The target is a DUF1801 domain-containing protein from the Bacteroidota/Chlorobiota group.

Target sequence: MPLSKRMPAAARQLESKRTGTFDDLLRQRPPELQEIALRLRALVWAAFPKSQETIWPTGWRMALYKEHAETCGIQVNNGYCNLYFMRGAELPDPDGLLVGTGKKIRHVKVRSIEELEQLSPLLKKLLRQAKKLAKGKEG

Starting minibinder: MSEEEEIEREADRLAVDLYETVDHMVYLFPELKPYRDEFFEIVDNPDDPDALERLRELFRKVSKIAGFDFEDEKEQQLSNVDRIRRLLRRLQ

This is the structural model for those sequences.
């Protein structure tokens, strides 16, 4: 039987689900990845306590944070989490943590709790710089 | 549920993963909107002998347009399309 169910543009008129919860990103992930994601979320909330969180629980599996504009995101993958900085190319990065070659977005990949503990002070510094960048655009 | 229905459901799940990934990419990179339907057309025709190569080229193109490295997304969706093709062969 052919894959006729896969067809129609009408079925795709529905937008991607963006009303999930952060727990939906964690579902069926090993406990260590869940903890990494939750601790990254706490770091984001500390820097952007008034940000709007939007969850993409399937497909890319990401939490996005918006304060005026998109500031950062947390992606939960198989084996690691990424912390995305939507204006990462504009951030000072003296410790060389940011990865990426694109025009705007950079990320930091976190693979374990031990790595997160080592990175946490540096991630706080990056998040403070991202907050300063976001505030500079309010004017 | 028959074996055929189970195979079709799994193939549908894999295709939906691509649809949602592309919608998220377009949300973050609105300049990719013109390429959305091409992504969907590829996954809707996974038995096209060129499907995997077309998908690789499309990811290369959109990475350049967005200025973003979609390598992880590309590898995931190539794997999904390849698996959909194998599932279809079991129905024949």
């Amino acid at each position: 039987m052919p894959l006729s169910k896969r067809m129609p543009a009408a079925a795709r008129q529905l937008e991607s689900k963006r009303t999930g919860t952060f727990d939906d990103l964690l579902r069926q992930r090993p406990p260590e990845l869940q903890e990494i994601a939750l601790r990254l979320r706490a770091l984001v909330w500390a820097a952007f306590p008034k940000s709007q969180e939007t969850i993409w629980p399937t497909g890319w599996r990401m939490a996005l944070y918006k304060e005026h504009a998109e500031t950062c995101g947390i992606q939960v993958n198989n084996g690691y989490c990424n912390l995305y900085f939507m204006r990462g190319a504009e951030l000072p990065d003296p410790d060389g943590l940011l990865v990426g070659t694109g025009k705007k977005i950079r990320h930091v990949k976190v693979r374990s709790i031990e790595e997160l503990e080592q990175l946490s002070p540096l991630l706080k510094k990056l998040l403070r710089q991202a907050k300063k960048l976001a505030k500079g655009k309010e004017g | 549920m028959s074996e055929e229905e189970e195979i079709e459901r799994e193939a549908d799940r894999l295709a939906v993963d691509l649809y949602e990934t592309v919608d998220h990419m377009v949300y973050l990179f609105p300049e990719l909107k013109p390429y959305r339907d091409e992504f969907f057309e590829i996954v809707d025709n996974p038995d096209d002998p060129d499907a995997l190569e077309r998908l690789r080229e499309l990811f290369r193109k959109v990475s350049k347009i967005a200025g973003f490295d979609f390598e992880d997304e590309k590898e995931q969706q190539l794997s999904n399309v390849d698996r959909i093709r194998r599932l279809l062969r079991r129905l024949q």

Every structure here, and every gain, loss or tie, is computed rather than measured.

## Trial 1: Position 20

What does E20Q do in the binder's first helix?

Result: Predicted affinity holds about level, so the starting design remains the running best. Glu20 hydrogen-bonds to target Thr58, whereas Gln20 rests against target Glu15, and binder Val16 picks up target Met7. The new contacts may offset the lost bond.

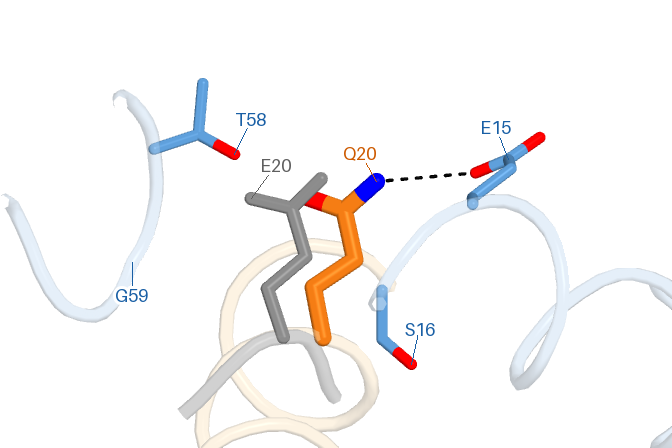
E20Q near target Glu15 and Thr58, with the old side chain gray, the new one orange and target residues blue. Dashes in these pictures mark polar contacts in a single prediction; the description keeps to bonds found in a majority of the models.

## Trial 2: Positions 28 and 88

How do L28T in helix 1 and L88H in helix 4 fare together?

Result: The calculation is indifferent, and neither is kept. Leu28 lies against target Trp60 and Leu64; the smaller, polar Thr28 retains Trp60 and hydrogen-bonds to it. His88 gives up Leu88's contact with target Leu3. The binder shifts, trading its links to target Arg6 and Thr58 for others at Leu3 and Ser4.

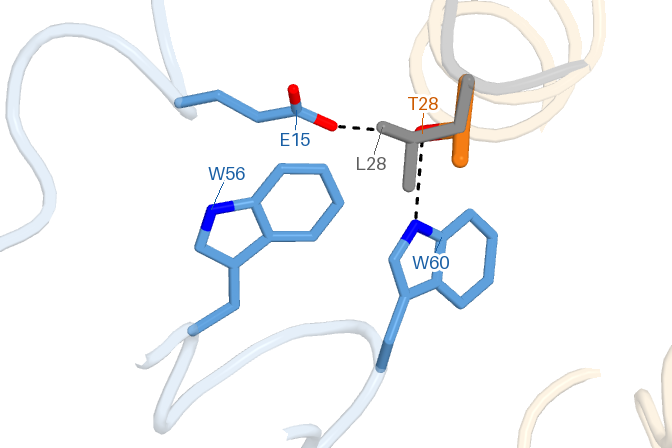
L28T near target Trp56 and Trp60, with the old binder overlaid on the new pose.

## Trial 3: Positions 27 and 43

What follows from Y27N in helix 1 with V43P in helix 2?

Result: Predicted affinity falls, and both are dropped. Tyr27 touches target Arg18, Trp56 and Leu64 and hydrogen-bonds to Glu70, while Val43 has no lasting partner. The mutant cannot be placed reliably. Losing the aromatic ring could be responsible, as could putting proline in a helix.

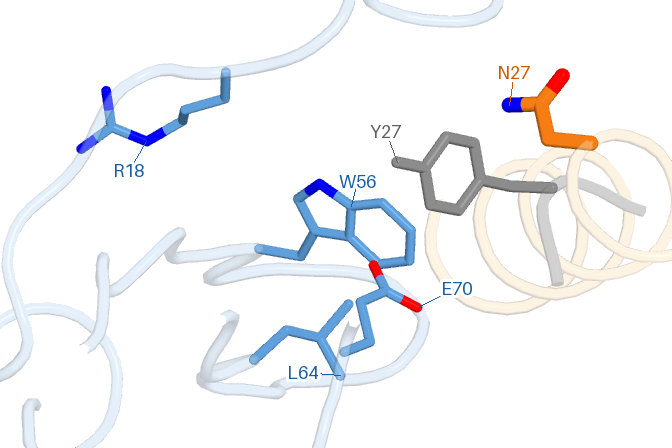
Y27N with target Arg18, Trp56, Leu64 and Glu70.

## Trial 4: Position 11

Does A11K, in helix 1, make a difference?

Result: The calculation shows little change, and alanine stays. Ala11 only grazes target Arg6, and Lys11 finds no stable partner, suggesting a peripheral position.

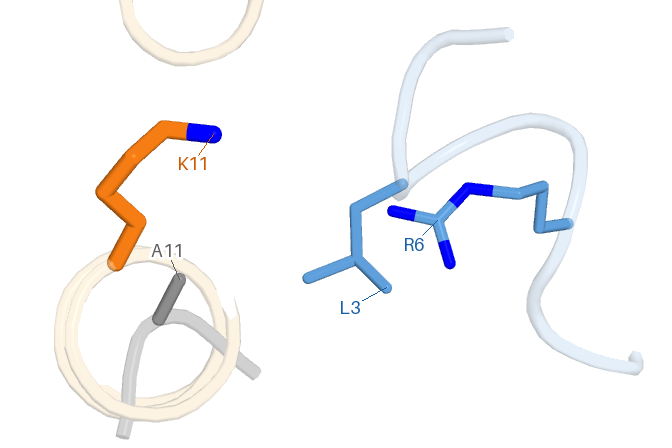
A11K beside target Leu3 and Arg6.

## Trial 5: Positions 12 and 28

What happens when helix 1 takes both D12K and L28E?

Result: The pair is disfavored by the calculation and discarded. No dependable binding mode emerges. Lysine replaces Asp12's salt bridge to target Arg6 with a like charge, and glutamate puts a charge where Leu28 meets hydrophobic target Trp60 and Leu64. Either could do the damage.

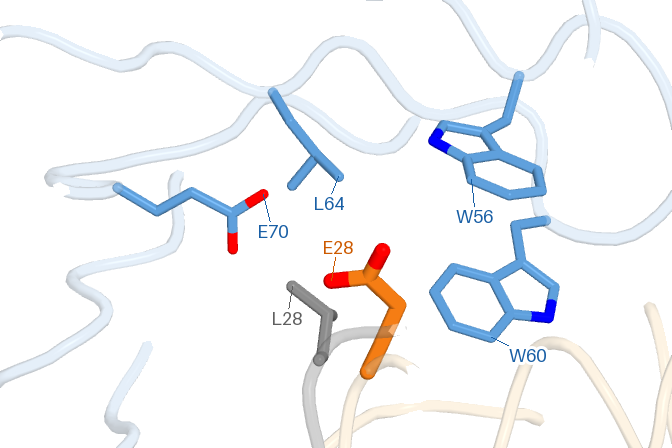
L28E among target Trp56, Trp60, Leu64 and Glu70.

## Trial 6: Position 91

What is the effect of L91M at the end of helix 4?

Result: Predicted affinity is essentially unchanged, so the running best stands. Neither side chain engages the target consistently. Elsewhere, binder Asp69 gains a salt bridge to target Lys109, and binder Tyr27 loses target Leu64.

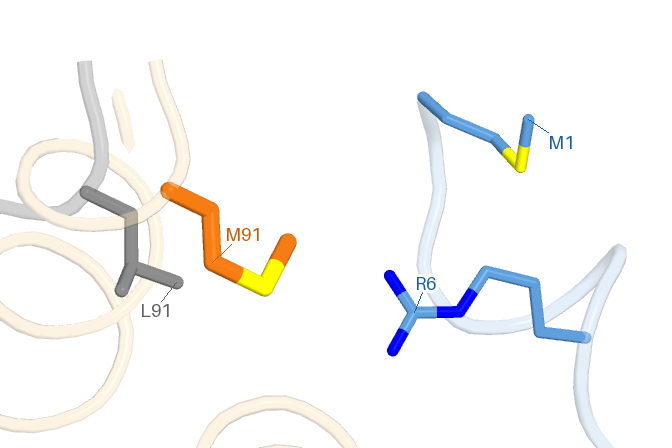
L91M with target Met1 and Arg6.

## Trial 7: Position 40

Does it matter if F40Y adds a hydroxyl in helix 2?

Result: The mutation is neutral in the calculation and is left behind. Neither ring holds a contact with the target, so the hydroxyl apparently has nothing there to bond with.

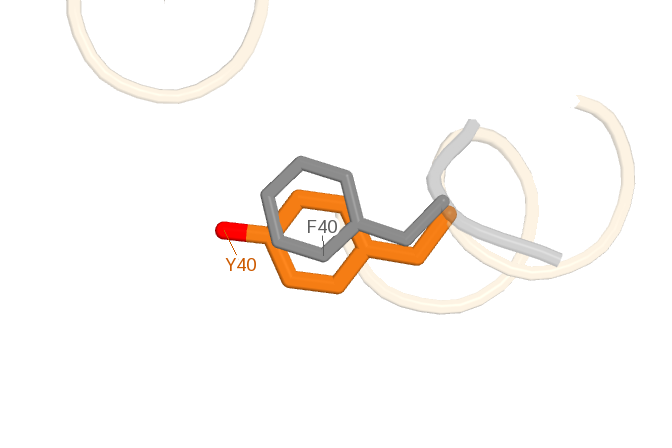
F40Y, with the old binder overlaid on the new pose and no target residue close enough to draw.

## Trial 8: Position 27

How does Y27E fare alone?

Result: Predicted affinity drops, and Tyr27 stays. The mutant has no reliable placement. Glutamate lacks the ring that meets target Trp56 and Leu64, and would bring negative charge toward target Glu70. Together with trial 3, this suggests that shorter polar side chains cannot stand in for tyrosine here.

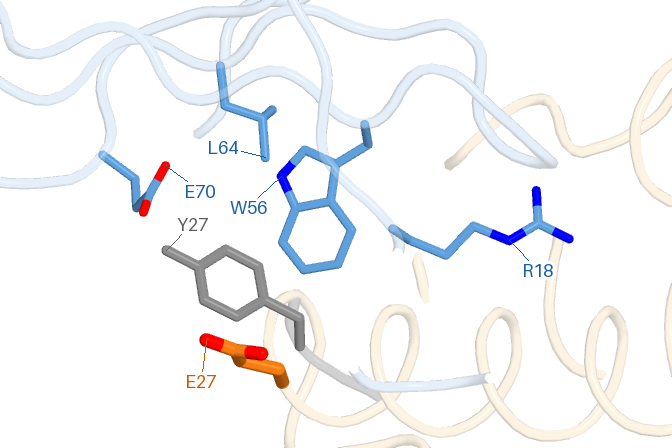
Y27E with target Arg18, Trp56, Leu64 and Glu70.

## Trial 9: Positions 16 and 19

What do V16L and Y19F do in helix 1?

Result: Predicted affinity rises, and the double mutant becomes the running best. Neither original residue has a lasting target contact. Now Leu16 reaches target Met7 and Glu15, and Phe19 nestles against target Leu3, Ser4, Met7 and Arg12. Binder Asp44 also gains a hydrogen bond to target Ser4. Better nonpolar coverage of the target's N-terminal region probably helps, though neither mutation can be credited alone.

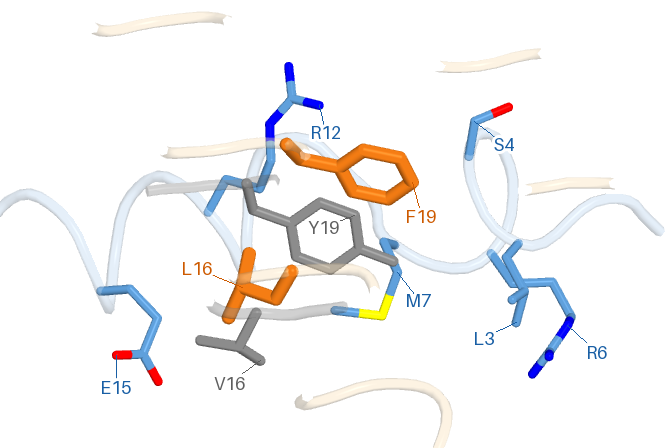
V16L and Y19F with target Leu3, Ser4, Met7, Arg12 and Glu15.

## Trial 10: Position 76

What comes of Q76R in helix 4?

Result: The calculation strongly favors it, and Arg76 joins the running best. Gln76 has no regular partner, whereas arginine hydrogen-bonds to the backbone of target Gly59, despite the like charge of target Arg61 nearby. Binder Thr21 gains target Trp60, while binder Asp17 loses its salt bridge to Arg61 and binder Glu73 its hydrogen bond to Trp60. These mixed changes do not clearly explain so large a gain.

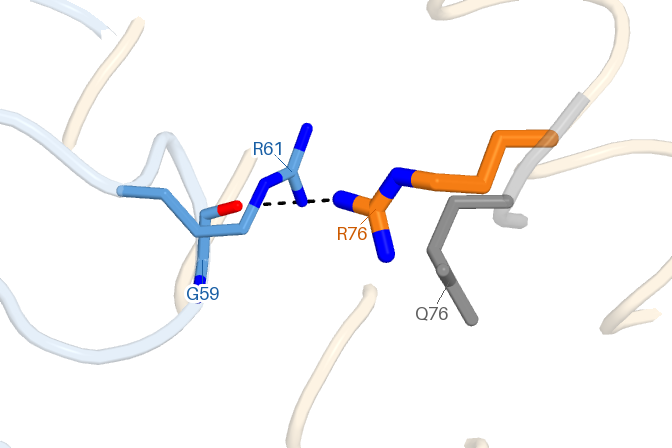
Q76R near target Gly59 and Arg61.

## Trial 11: Position 17

What if D17F places an aromatic ring in helix 1?

Result: Predicted affinity falls sharply, and the mutation is rejected. In the running best, Asp17 hydrogen-bonds to the backbone of target Gly59. Phenylalanine cannot supply that bond, which may be why the mutant has no trustworthy placement.

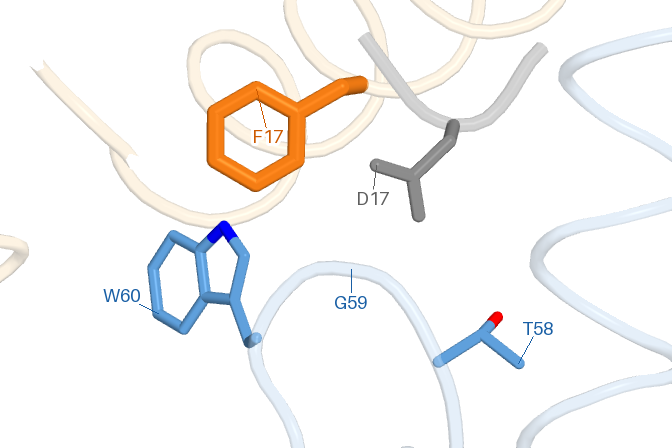
D17F beside target Thr58, Gly59 and Trp60.

## Trial 12: Positions 17 and 40

How does D17L combine with F40W?

Result: The pair is heavily disfavored by the calculation, and neither is retained. Leu17 loses the bond to target Gly59, while Trp40, unlike Phe40, reaches target Pro8 and Ala11. The binder shifts, and its His24, Tyr27 and Leu28 lose links to target Trp60, Glu70 and Trp56, respectively. A polar requirement at position 17 would fit both substitutions there, although Trp40 may contribute.

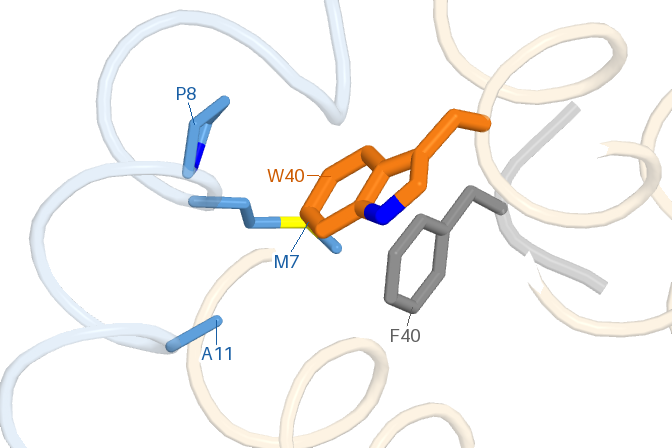
F40W with target Met7, Pro8 and Ala11, the old binder overlaid on the new pose.

## Trial 13: Positions 67 and 68

What do G67R and F68Y do in the loop before helix 4?

Result: Predicted affinity drops steeply, so the loop stays as it is. Gly67 makes a backbone-to-backbone hydrogen bond with target Thr101, and Phe68 sits against target Trp60, Tyr84 and His107. The mutant yields no credible docking. Arginine may restrict a backbone shape that glycine allows, or the added hydroxyl may fit poorly among the rings.

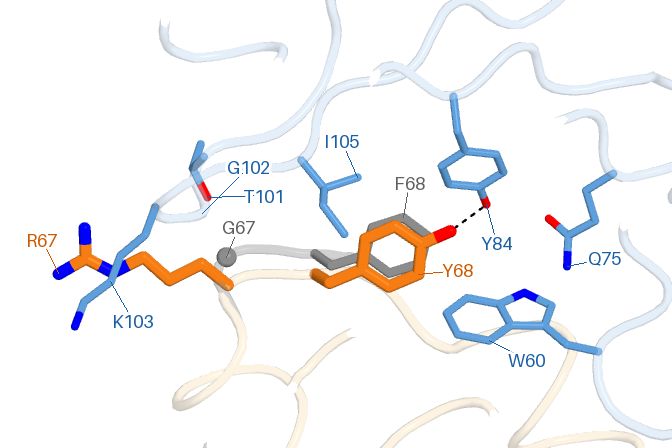
G67R and F68Y near target Trp60, Tyr84, Thr101 and Ile105.

## Trial 14: Position 76

How does R76K compare with the running best?

Result: The two come out about even in the calculation, and arginine is retained. Lys76 has no persistent target contact, so arginine's bond to target Gly59 looks dispensable. The positive charge they share may matter more.

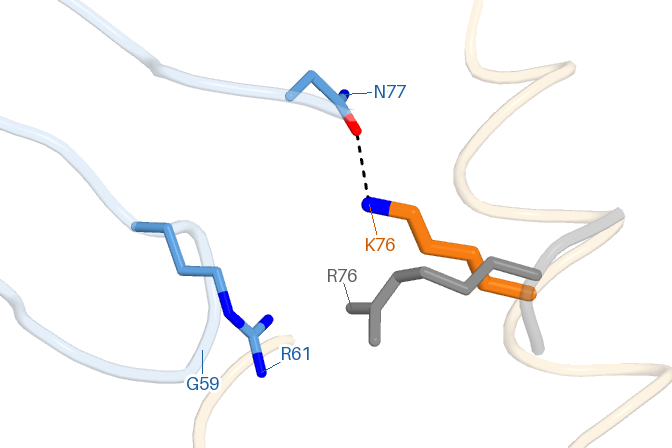
R76K with target Gly59, Arg61 and Asn77.

## Trial 15: Position 70

What does F70R do in the binder's loop?

Result: Predicted affinity barely moves, and Phe70 remains. Its ring lies against target Trp60, whereas Arg70 has no firm partner. The binder shifts: its Leu28 loses target Met62 and Ile105, while the start of helix 1 gains target Met1 and Ser4, perhaps in compensation.

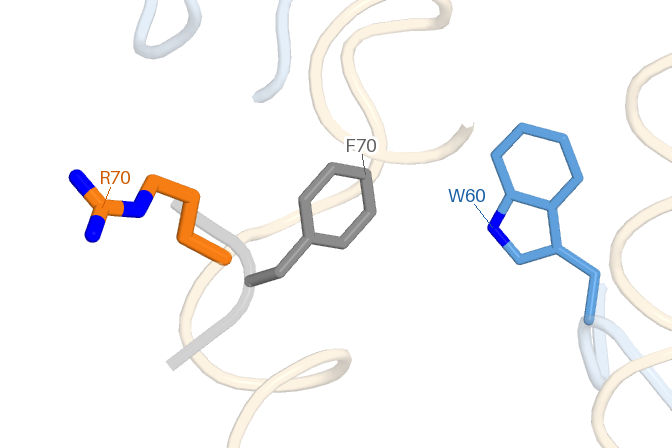
F70R beside target Trp60.

## Trial 16: Position 29

What follows from F29W, just after helix 1?

Result: The mutation is favored by the calculation and enters the running best. Phe29 touches target Ile105; Trp29 keeps that contact and extends to target Trp60 and Tyr84. The larger ring probably fills this aromatic patch more completely. Binder Asp12 and Phe19 also gain contact with target Leu3, while binder Leu28 loses Ile105.

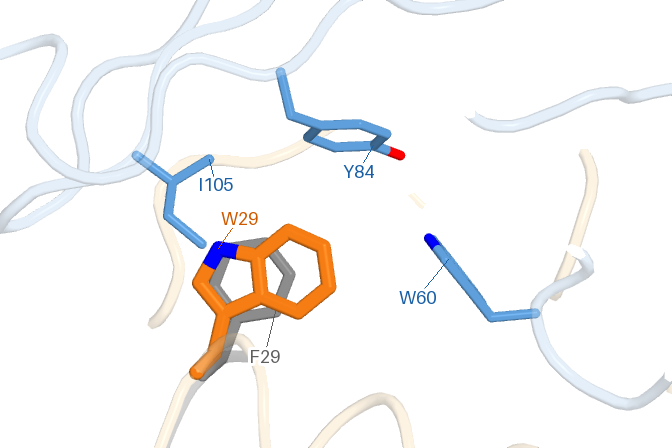
F29W with target Trp60, Tyr84 and Ile105.

## Trial 17: Position 70

With Trp29 in place, how does F70Q fare?

Result: Predicted affinity plunges, and Phe70 is kept. Gln70 meets target His107 instead of Trp60, and the binder adopts a different pose. Losing the ring is not a full explanation, since arginine is tolerated here in the Phe29 design.

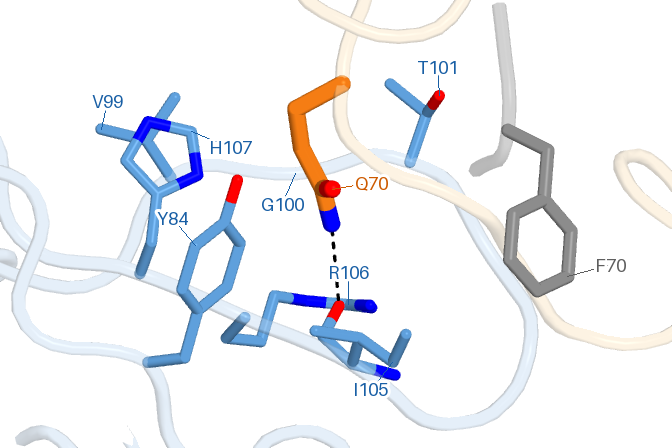
F70Q near target Tyr84, Ile105 and His107, with the old binder overlaid on the new pose.

## What the predictions favor

The overall best design carries V16L, Y19F, F29W and Q76R. The calculation strongly prefers it to the start and models its interface with confidence.

Final sequence: MSEEEEIEREADRLALDLFETVDHMVYLWPELKPYRDEFFEIVDNPDDPDALERLRELFRKVSKIAGFDFEDEKERQLSNVDRIRRLLRRLQ

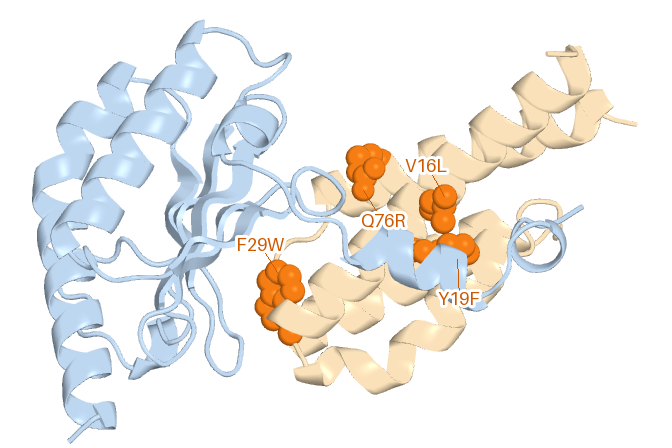
The final complex, with the target pale blue, the binder pale orange and side chains that differ from the start as orange spheres.

The modelled interface centers on target Trp60, surrounded by binder Thr21, His24, Met25, Leu28, Trp29, Phe68, Phe70 and Glu73. The predictions favor hydrophobic bulk here, notably tryptophan at 29, which also covers target Tyr84 and Ile105. Alongside, binder Tyr27 offers a ring to target Trp56 and a hydroxyl to Glu70. The target's N-terminal region suits nonpolar side chains, with binder Leu16 and Phe19 favored as a pair.

The calculation also prefers aspartate at binder position 17 and arginine or lysine at 76, although neither position shows a steady target contact in the final model.

On these predictions, avoid hydrophobic residues at 17, short polar or acidic ones at 27, and glutamine at 70. Changing Gly67 with Phe68, or Asp12 with Leu28, is also disfavored for the pairs tried, without showing which member is responsible.